The surface this nanobody covers on TonB, an energy transducer from Burkholderia, is a patchwork of strands and loops with a few helical residues alongside. It mixes leucines and aromatic rings with charged side chains, and it offers backbone groups for hydrogen bonding.

The TonB sequence is: MNRPMLMVSAAVLTMLAGAARADAPYVDAREVARCTRLDLRNLAYPAEARRAGQGGEVTVGGVVLPDGTLSDVTVLKSSGHAVLDDAVTAAFKTIHCVADEGAQPIRMKLVANFSLR

The starting nanobody (VHH) is: QVQLVESGGGMVQPGGSLRLSCAASGFTFRNSSMSWVRRAPGKGPEWVSDIQGDAGITWYADSVKGRFTISRDNAKNTLYLQMNSLKPEDTALYYCARGGPFGEPPLGHWGQGTQVTVSS

Structure prediction before any mutation:
């Protein structure tokens, strides 16, 4: 019986590691050292949302992989307004993370608070 | 020519409140995102909060979210940090800074800082 031991081991380890990492807390993007090139000054309050009186907090999350790519980008907590959620999701996807082949995957979040003042 | 002057620090008991101010001059304040950063004894700088130039978007470190509120008055060129429910771990020298790329020093301009001491 010739099962690829590496594939079985990788699948088991990935599922166990995935389950354990699925319980890991999300770390704020500003605190993830490998992802330090985000310039939040470029996130704009959508004009249509501001004129419509739409505000709130958006949390977007994703996983930083060892190669520096982002995966599993999703809205973790909606503001209740798609235009705000989409703006933060787009900003999250622009985060630049440096590759570190020795790093563990990191669950990372971006929390933006849209205030009408 | 850029100047940032922090004030409003002091000694408070746990659970107390303080409001920090940062007077800015030498640049177009309303066009700059602004940050609060703190340095606890024996530790490196820790980011606290950011605010966009038009004050529409704010960001907070997890350790202060729900307790601290960043704000600005663009007519007065002043940045604020309202700190409520203060804890001993909030003890630090607090600096305001012009915003810069994430993970890099702010645009080379820091205030002298204002000391916040929360003692039990």
């Amino acid at each position: 019986m010739n099962r690829p031991m590496l594939m079985v081991s990788a699948a088991v380890l990935t599922m166990l590691a995935g389950a354990a990492r699925a319980d890991a807390p999300y770390v704020d993007a500003r605190e993830v050292a490998r992802c330090t090139r985000l310039d939040l000054r470029n996130l704009a309050y959508p004009a249509e949302a501001r004129r419509a009186g739409q505000g709130g907090e958006v949390t977007v999350g994703g996983v930083v992989l060892p190669d520096g790519t982002l995966s599993d980008v999703t809205v973790l907590k909606s503001s209740g307004h798609a235009v705000l959620d989409d703006a933060v999701t787009a900003a999250f996807k622009t985060i630049h993370c440096v590759a570190d082949e020795g790093a563990q995957p990191i669950r990372m979040k971006l929390v933006a608070n849209f205030s009408l003042r | 020519q850029v100047q940032l002057v922090e004030s409003g620090g002091g000694m408070v008991q746990p659970g107390g409140s303080l409001r920090l101010s940062c007077a800015a001059s030498g640049f177009t304040f309303r066009n700059s995102s602004m940050s609060w950063v703190r340095r606890a004894p024996g530790k490196g700088p820790e980011w606290v909060s950011d605010i966009q130039g038009d004050a529409g978007i704010t960001w907070y470190a997890d350790s202060v979210k729900g307790r601290f509120t960043i704000s600005r008055d663009n007519a007065k060129n002043t940045l604020y940090l309202q700190m409520n429910s203060l804890k001993p771990e909030d003890t630090a020298l607090y600096y305001c800074a012009r915003g810069g790329p994430f993970g890099e020093p702010p645009l080379g301009h820091w205030g002298q800082g204002t000391q916040v001491t929360v003692s039990s």

Every structure and every change in binding described here comes from a computer model judging predicted interfaces, with nothing measured. Each variant is built on the best design so far, the current lead, and compared with it. Residues are numbered sequentially along each chain, without an antibody numbering scheme, and all replacements are in the nanobody.

What does Trp59→Ser do in CDR2, the second of the nanobody's three binding loops? The starting design has no reliable placement on TonB, so the tryptophan's partners are unknown. Predicted affinity falls. The variant cannot be placed reliably either, and we can only guess that the large ring offers useful packing surface.

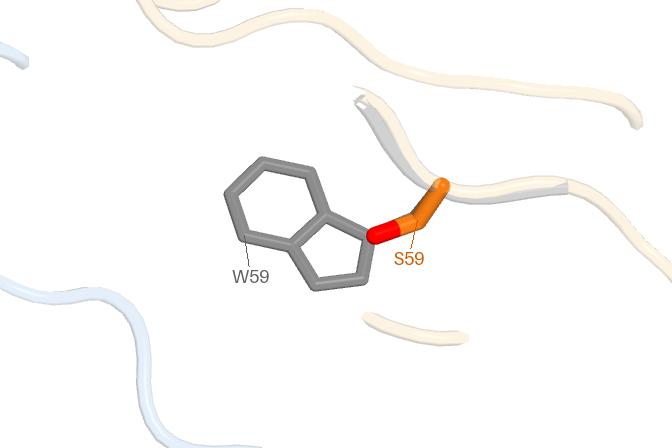
Trp59→Ser, with the old binder laid onto the new pose and no TonB residue near enough to draw; close-ups show the old side chain gray, the new one orange and target residues blue. The close-ups each come from a single predicted structure, whose polar contacts are dashed; the text counts only contacts that most of the models share.

How does Gln52→Tyr fare in the same loop? This exchanges a flexible amide, with no assignable contacts, for an aromatic ring. The variant is inferior by the score. Its pose remains uncertain, so contacts cannot explain the loss.

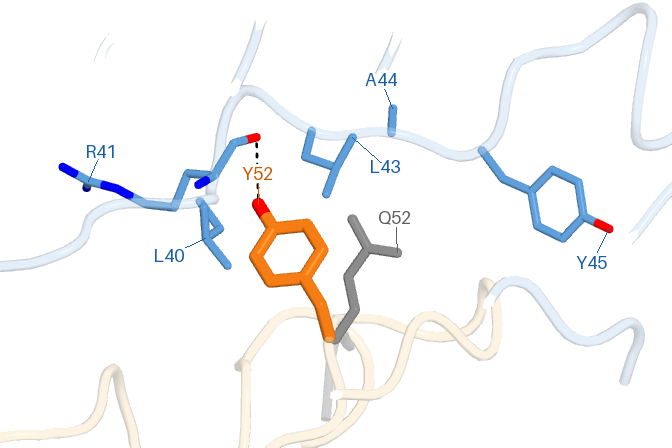
Gln52→Tyr beside TonB's Leu40, Arg41, Leu43, Ala44 and Tyr45.

What about Asp50→Trp, also in CDR2? The aspartate's partners are likewise unknown. Predicted binding is reduced, and the starting design stays the current lead. No dependable pose emerges, and either the lost charge or the added bulk could be responsible.

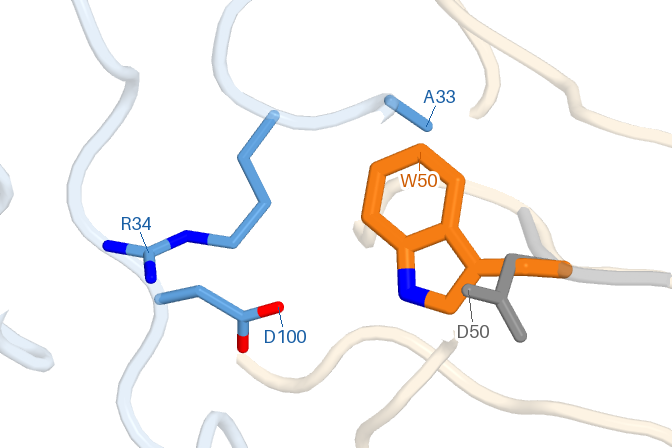
Asp50→Trp with TonB's Ala33, Arg34 and Asp100, the old binder laid onto the new pose.

Does Glu104→Ser in CDR3 make a difference? The glutamate, too, has no contacts that can be trusted. Predicted affinity rises, and this variant becomes the current lead. The nanobody now has a credible pose, although Ser104 makes no consistent contact with TonB. Removing a long, charged side chain may help the loop settle.

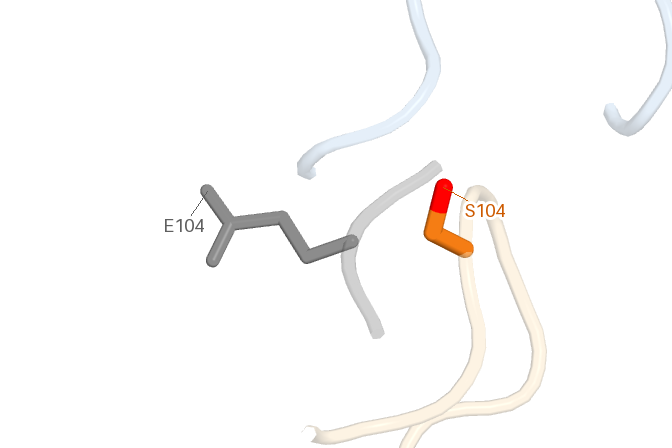
Glu104→Ser, with the old binder laid onto the new pose and no TonB residue close enough to show.

What happens next door with Gly103→Asn? In the current lead, the glycine just grazes TonB's Thr36. The modelled interface deteriorates, and the pose becomes uncertain again. Glycine may allow a bend or a close approach that asparagine makes harder.

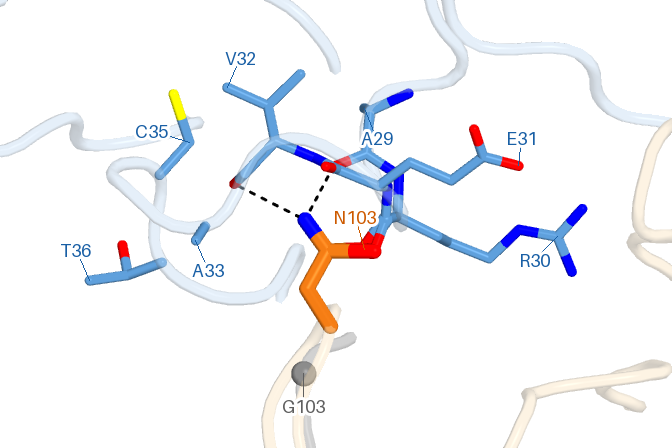
Gly103→Asn near TonB's Ala29 through Ala33, Cys35 and Thr36.

How does CDR3 respond to Pro101→Lys? The proline lightly brushes TonB's Arg30. Predicted affinity is lower, and the variant has no reliable placement. A positive charge may be unwelcome near the target's arginines, though no contacts confirm this.

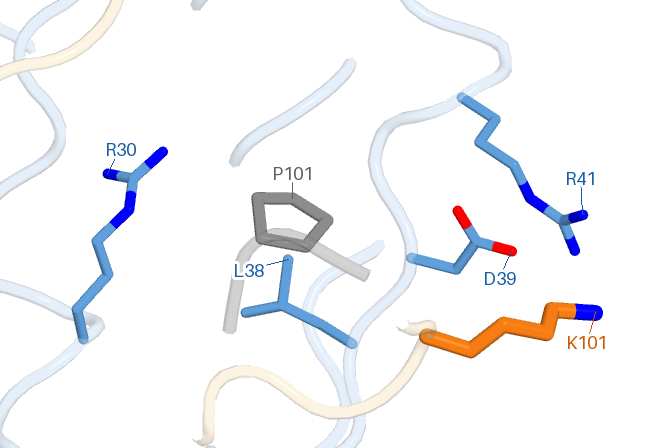
Pro101→Lys with TonB's Arg30, Leu38, Asp39 and Arg41, the variant laid onto the earlier pose.

What follows from Ile57→Thr in CDR2? The isoleucine rests against TonB's Leu43 and Phe114. Predicted affinity falls sharply, and the model no longer settles on a pose. Threonine is also branched but is smaller and more polar, so it probably covers this hydrophobic patch poorly.

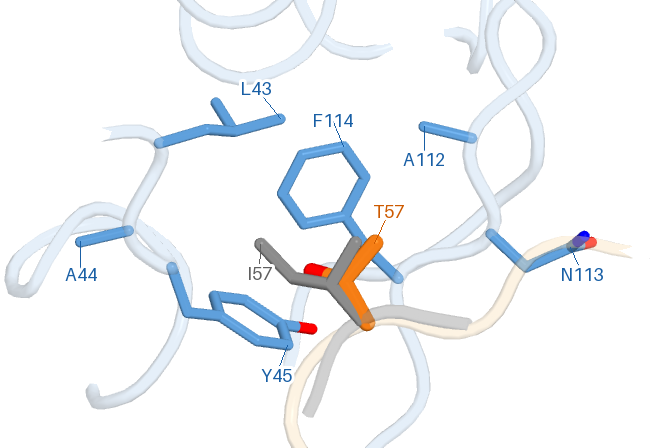
Ile57→Thr laid onto the earlier pose, with TonB residues including Leu43, Tyr45 and Phe114.

What do Ser33→Tyr in CDR1 and Pro105→Phe in CDR3 do together? The serine only skims TonB's Arg41, and the proline has no regular partner. Predicted binding is greatly improved, and both replacements enter the current lead.

Tyr33 hydrogen-bonds to TonB's Arg30 and lies against Leu40 and Arg41, while Phe105 makes no lasting contact. Elsewhere, the nanobody's Ile57 reaches the target's Tyr45, and the backbone of its Thr58 hydrogen-bonds to the target's Asn113. The tyrosine is the more visible contributor, but replacing a proline could reshape CDR3, so the credit belongs to the pair.

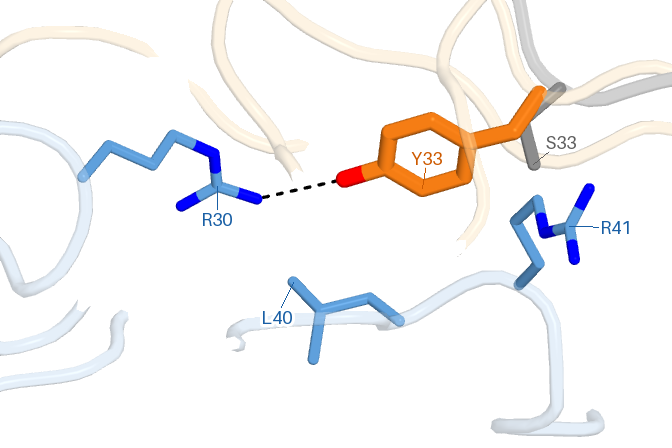
Ser33→Tyr with TonB's Arg30, Leu40 and Arg41.

Does Pro101→Gln shift the balance? The proline now makes only glancing contact with TonB's Asp39. Predicted binding is essentially unchanged, and the current lead keeps proline. Glutamine merely brushes the target's Leu38 and Asp39. This hints that lysine's earlier problem is its charge, although the two are tested in different backgrounds.

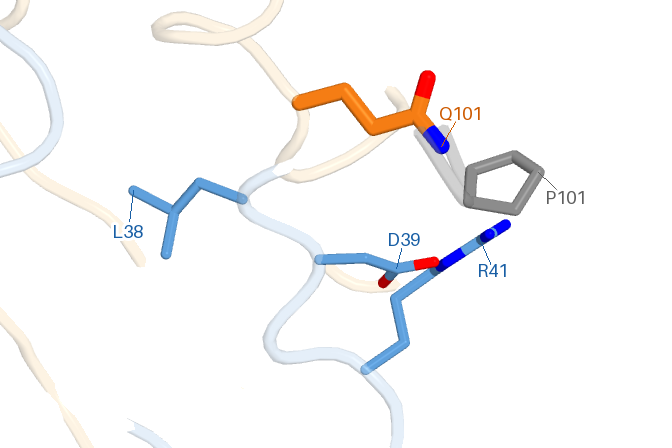
Pro101→Gln with TonB's Leu38, Asp39 and Arg41, the old binder laid onto the new pose.

What is the effect of Ser104→Met? The serine still has no consistent partner on TonB. This variant is inferior by the score, even though methionine gains contact with the target's Thr36. With serine beating both glutamate and methionine, the position seems to prefer a small side chain.

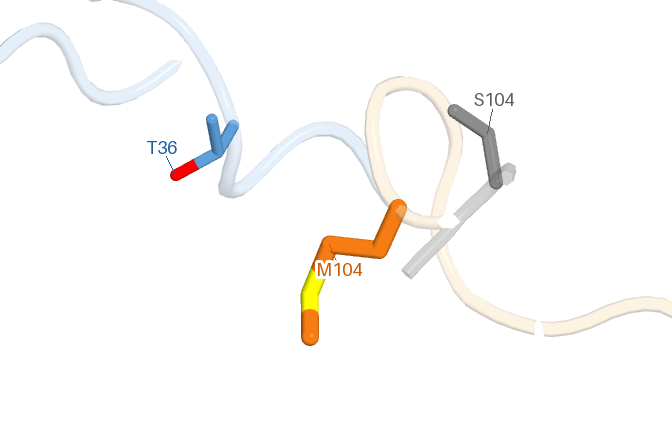
Ser104→Met beside TonB's Thr36, the old binder laid onto the new pose.

How does Gly56→Leu play out in CDR2? The glycine forms a backbone-to-backbone hydrogen bond with TonB's Ser115. The modelled interface improves, and leucine is carried forward. It keeps that bond and nestles against the target's Tyr45 and Leu116. A salt bridge between the nanobody's Asp54 and TonB's Arg50 disappears, but the newly buried hydrophobic surface apparently outweighs it.

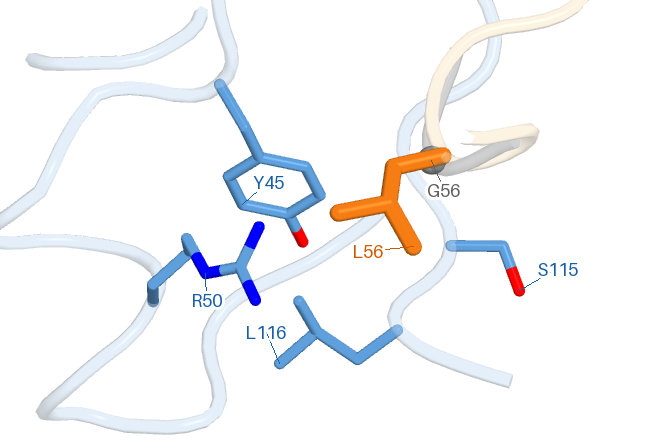
Gly56→Leu with TonB's Tyr45, Arg50, Ser115 and Leu116.

What comes of pairing Leu56→Phe with Pro101→Ala? The leucine touches TonB's Tyr45 and Leu116 and bonds to Ser115, while the proline now has no stable contact. Predicted affinity is lower. Phenylalanine keeps the same partners and alanine finds none, so the contacts leave this unexplained. A less comfortable fit for the ring and a looser CDR3 are both possible.

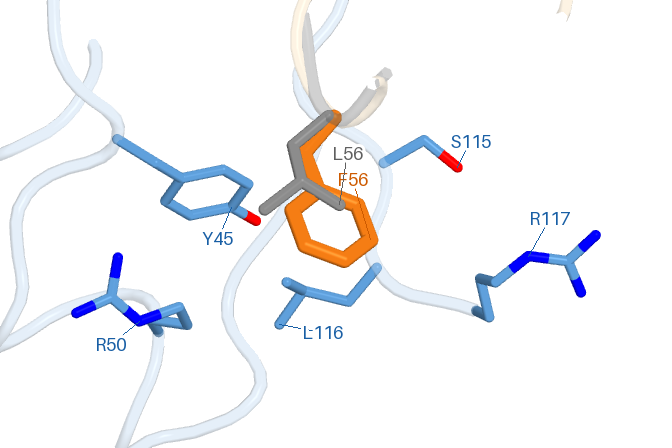
Leu56→Phe with TonB's Tyr45, Arg50, Ser115, Leu116 and Arg117.

And Leu56→His on its own? The leucine starts with the same packing and backbone bond. Predicted binding is much reduced. Yet histidine retains those contacts, adds packing and another hydrogen bond to TonB's Ser115, and the nanobody's Asp54 regains its salt bridge with the target's Arg50. Burying a polar ring against Tyr45 and Leu116 of TonB probably costs more than the extra bonds return, since polar groups must give up water to enter an interface.

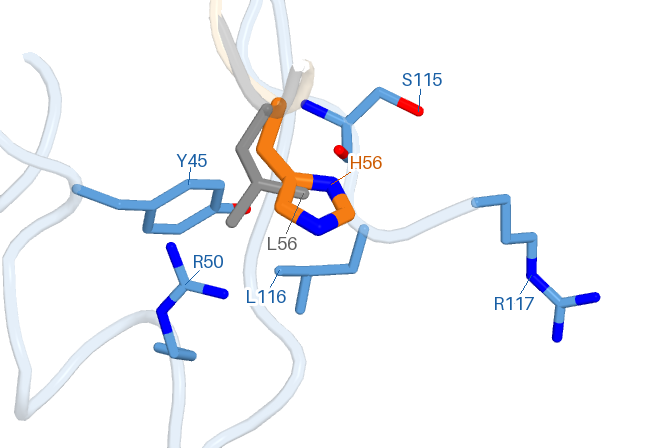
Leu56→His among TonB's Tyr45, Arg50, Ser115, Leu116 and Arg117.

What does Asp54→Phe do to CDR2? In the current lead, the aspartate has no persistent contact with TonB. Predicted affinity falls steeply, and the pose becomes unreliable. The contacts offer no explanation, but aspartate often stabilizes tight turns and may help shape this loop.

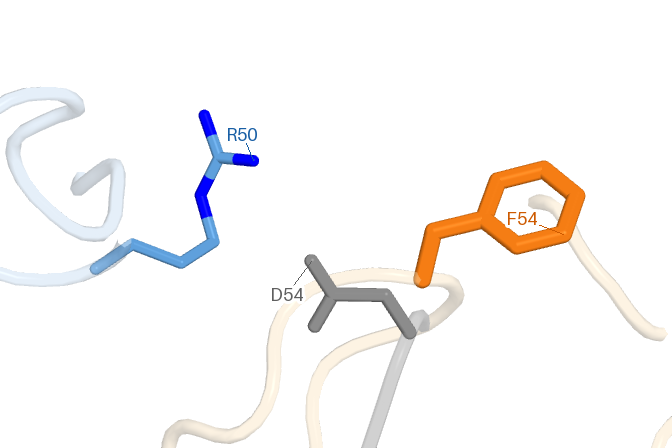
Asp54→Phe near TonB's Arg50.

How do Gln52→Trp and Ile57→Leu work in combination? The glutamine hydrogen-bonds to the backbone of TonB's Leu40 and Leu43, and the isoleucine sits against Leu43, Ala44, Tyr45 and Phe114. The modelled interface deteriorates badly.

Trp52 loses the hydrogen bonds and scarcely reaches the target's Leu43, while Leu57 keeps only Leu43 and Phe114. The nanobody's Tyr33 and Leu56 also lose their packing against TonB's Arg41 and Leu116, respectively. The loop seems to sit less snugly, though neither replacement can be blamed alone.

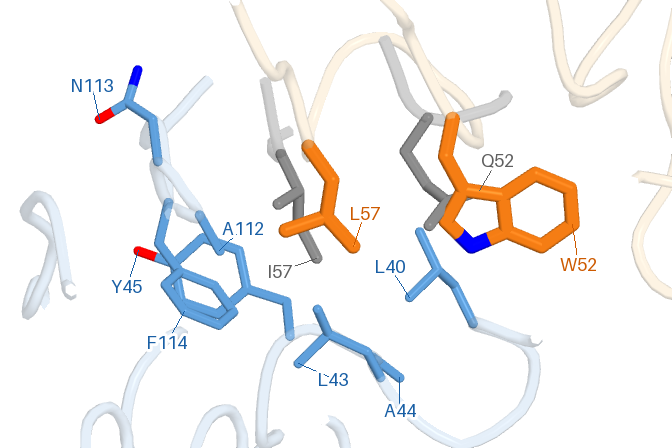
Gln52→Trp and Ile57→Leu with TonB residues including Leu40, Leu43, Ala44, Tyr45 and Phe114.

Where do Tyr33→Leu and Trp59→Phe take the design? The tyrosine hydrogen-bonds to TonB's Arg30 and touches Leu40 and Arg41, and the tryptophan lies against Arg30, Leu40, Leu43 and Ala112. Predicted affinity is much higher, making this variant the current lead.

Leu33 keeps only the target's Leu40, but Phe59 holds all of tryptophan's partners and adds Leu110 and Val111. The nanobody's Phe105 now leans on TonB's Arg30 and forms a backbone-to-backbone hydrogen bond with Leu38. The two smaller side chains may together let the surfaces come closer, although their separate effects are unknown.

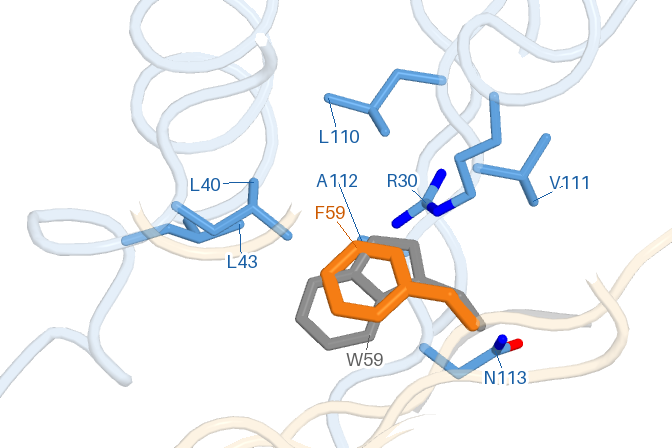
Trp59→Phe with TonB's Arg30, Leu40, Leu43 and Leu110 through Asn113.

What if Phe59→Trp is combined with Phe102→Gly in CDR3? Phe59 has the broad contacts just described, and Phe102 rests on TonB's Arg37. The variant is far inferior by the score.

Tryptophan misses the target's Leu110 and Val111, and the nanobody's Phe105 loses its hold on Arg30 and Leu38. Gly102 trades the Arg37 contact for a backbone hydrogen bond with TonB's Thr36, and the nanobody's Pro101 meets the target's Arg41. These gains apparently fail to offset the lost packing, with either replacement or both at fault.

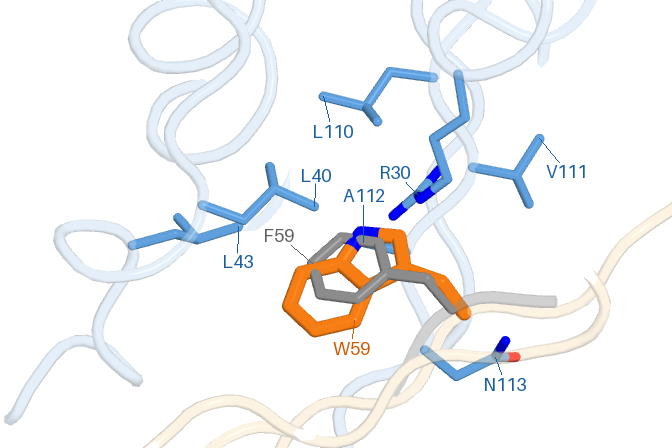
Phe59→Trp with TonB's Arg30, Leu40, Leu43 and Leu110 through Asn113.

The best design overall therefore carries Ser33→Leu, Gly56→Leu, Trp59→Phe, Glu104→Ser and Pro105→Phe. Its predicted affinity is far higher than the starting design's, and its interface is modelled with confidence.

Its sequence is: QVQLVESGGGMVQPGGSLRLSCAASGFTFRNSLMSWVRRAPGKGPEWVSDIQGDALITFYADSVKGRFTISRDNAKNTLYLQMNSLKPEDTALYYCARGGPFGSFPLGHWGQGTQVTVSS

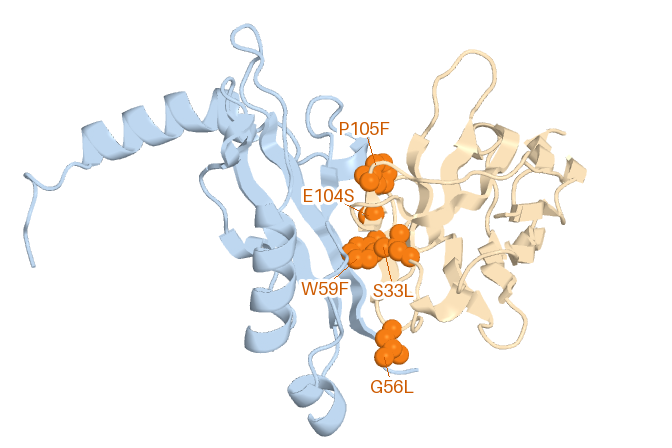
The whole final complex, with TonB pale blue, the nanobody pale orange and the side chains that differ from the start as orange spheres.

Against this target, the predictions favor a closely fitted, largely hydrophobic CDR2. Leu56 covers TonB's Tyr45 and Leu116, Ile57 covers Leu43 through Tyr45 and Phe114, and Phe59 spans Arg30, Leu40, Leu43 and Leu110 through Ala112. Phenylalanine at 59 does best alongside leucine at 33 in CDR1, which also touches the target's Leu40.

Polar contacts frame this core. The nanobody's Gln52 bonds to the backbone of TonB's Leu40 and Leu43, and its positions 56 and 58 pair backbone to backbone with Ser115 and Asn113. Its Asp50 forms a salt bridge with the target's Arg30, while the untested framework residues Asp62 and Lys65 form others with TonB's Lys109 and Glu57.

In CDR3, the favored design has a small serine at 104, which ends up against TonB's Leu38 and Leu40, and phenylalanines at 102 and 105, against Arg37 and Arg30. Neither ring is tested alone. The backbones of positions 104 and 105 both bond to the target's Leu38.

The predictions disfavor polar replacements at nanobody positions 56, 57 and 59, bulky rings at 50, 52 and 54, lysine at 101, asparagine at 103 and long side chains at 104. They reward hydrophobic side chains sized to fit and intact backbone hydrogen bonds more than added bulk or extra contacts alone.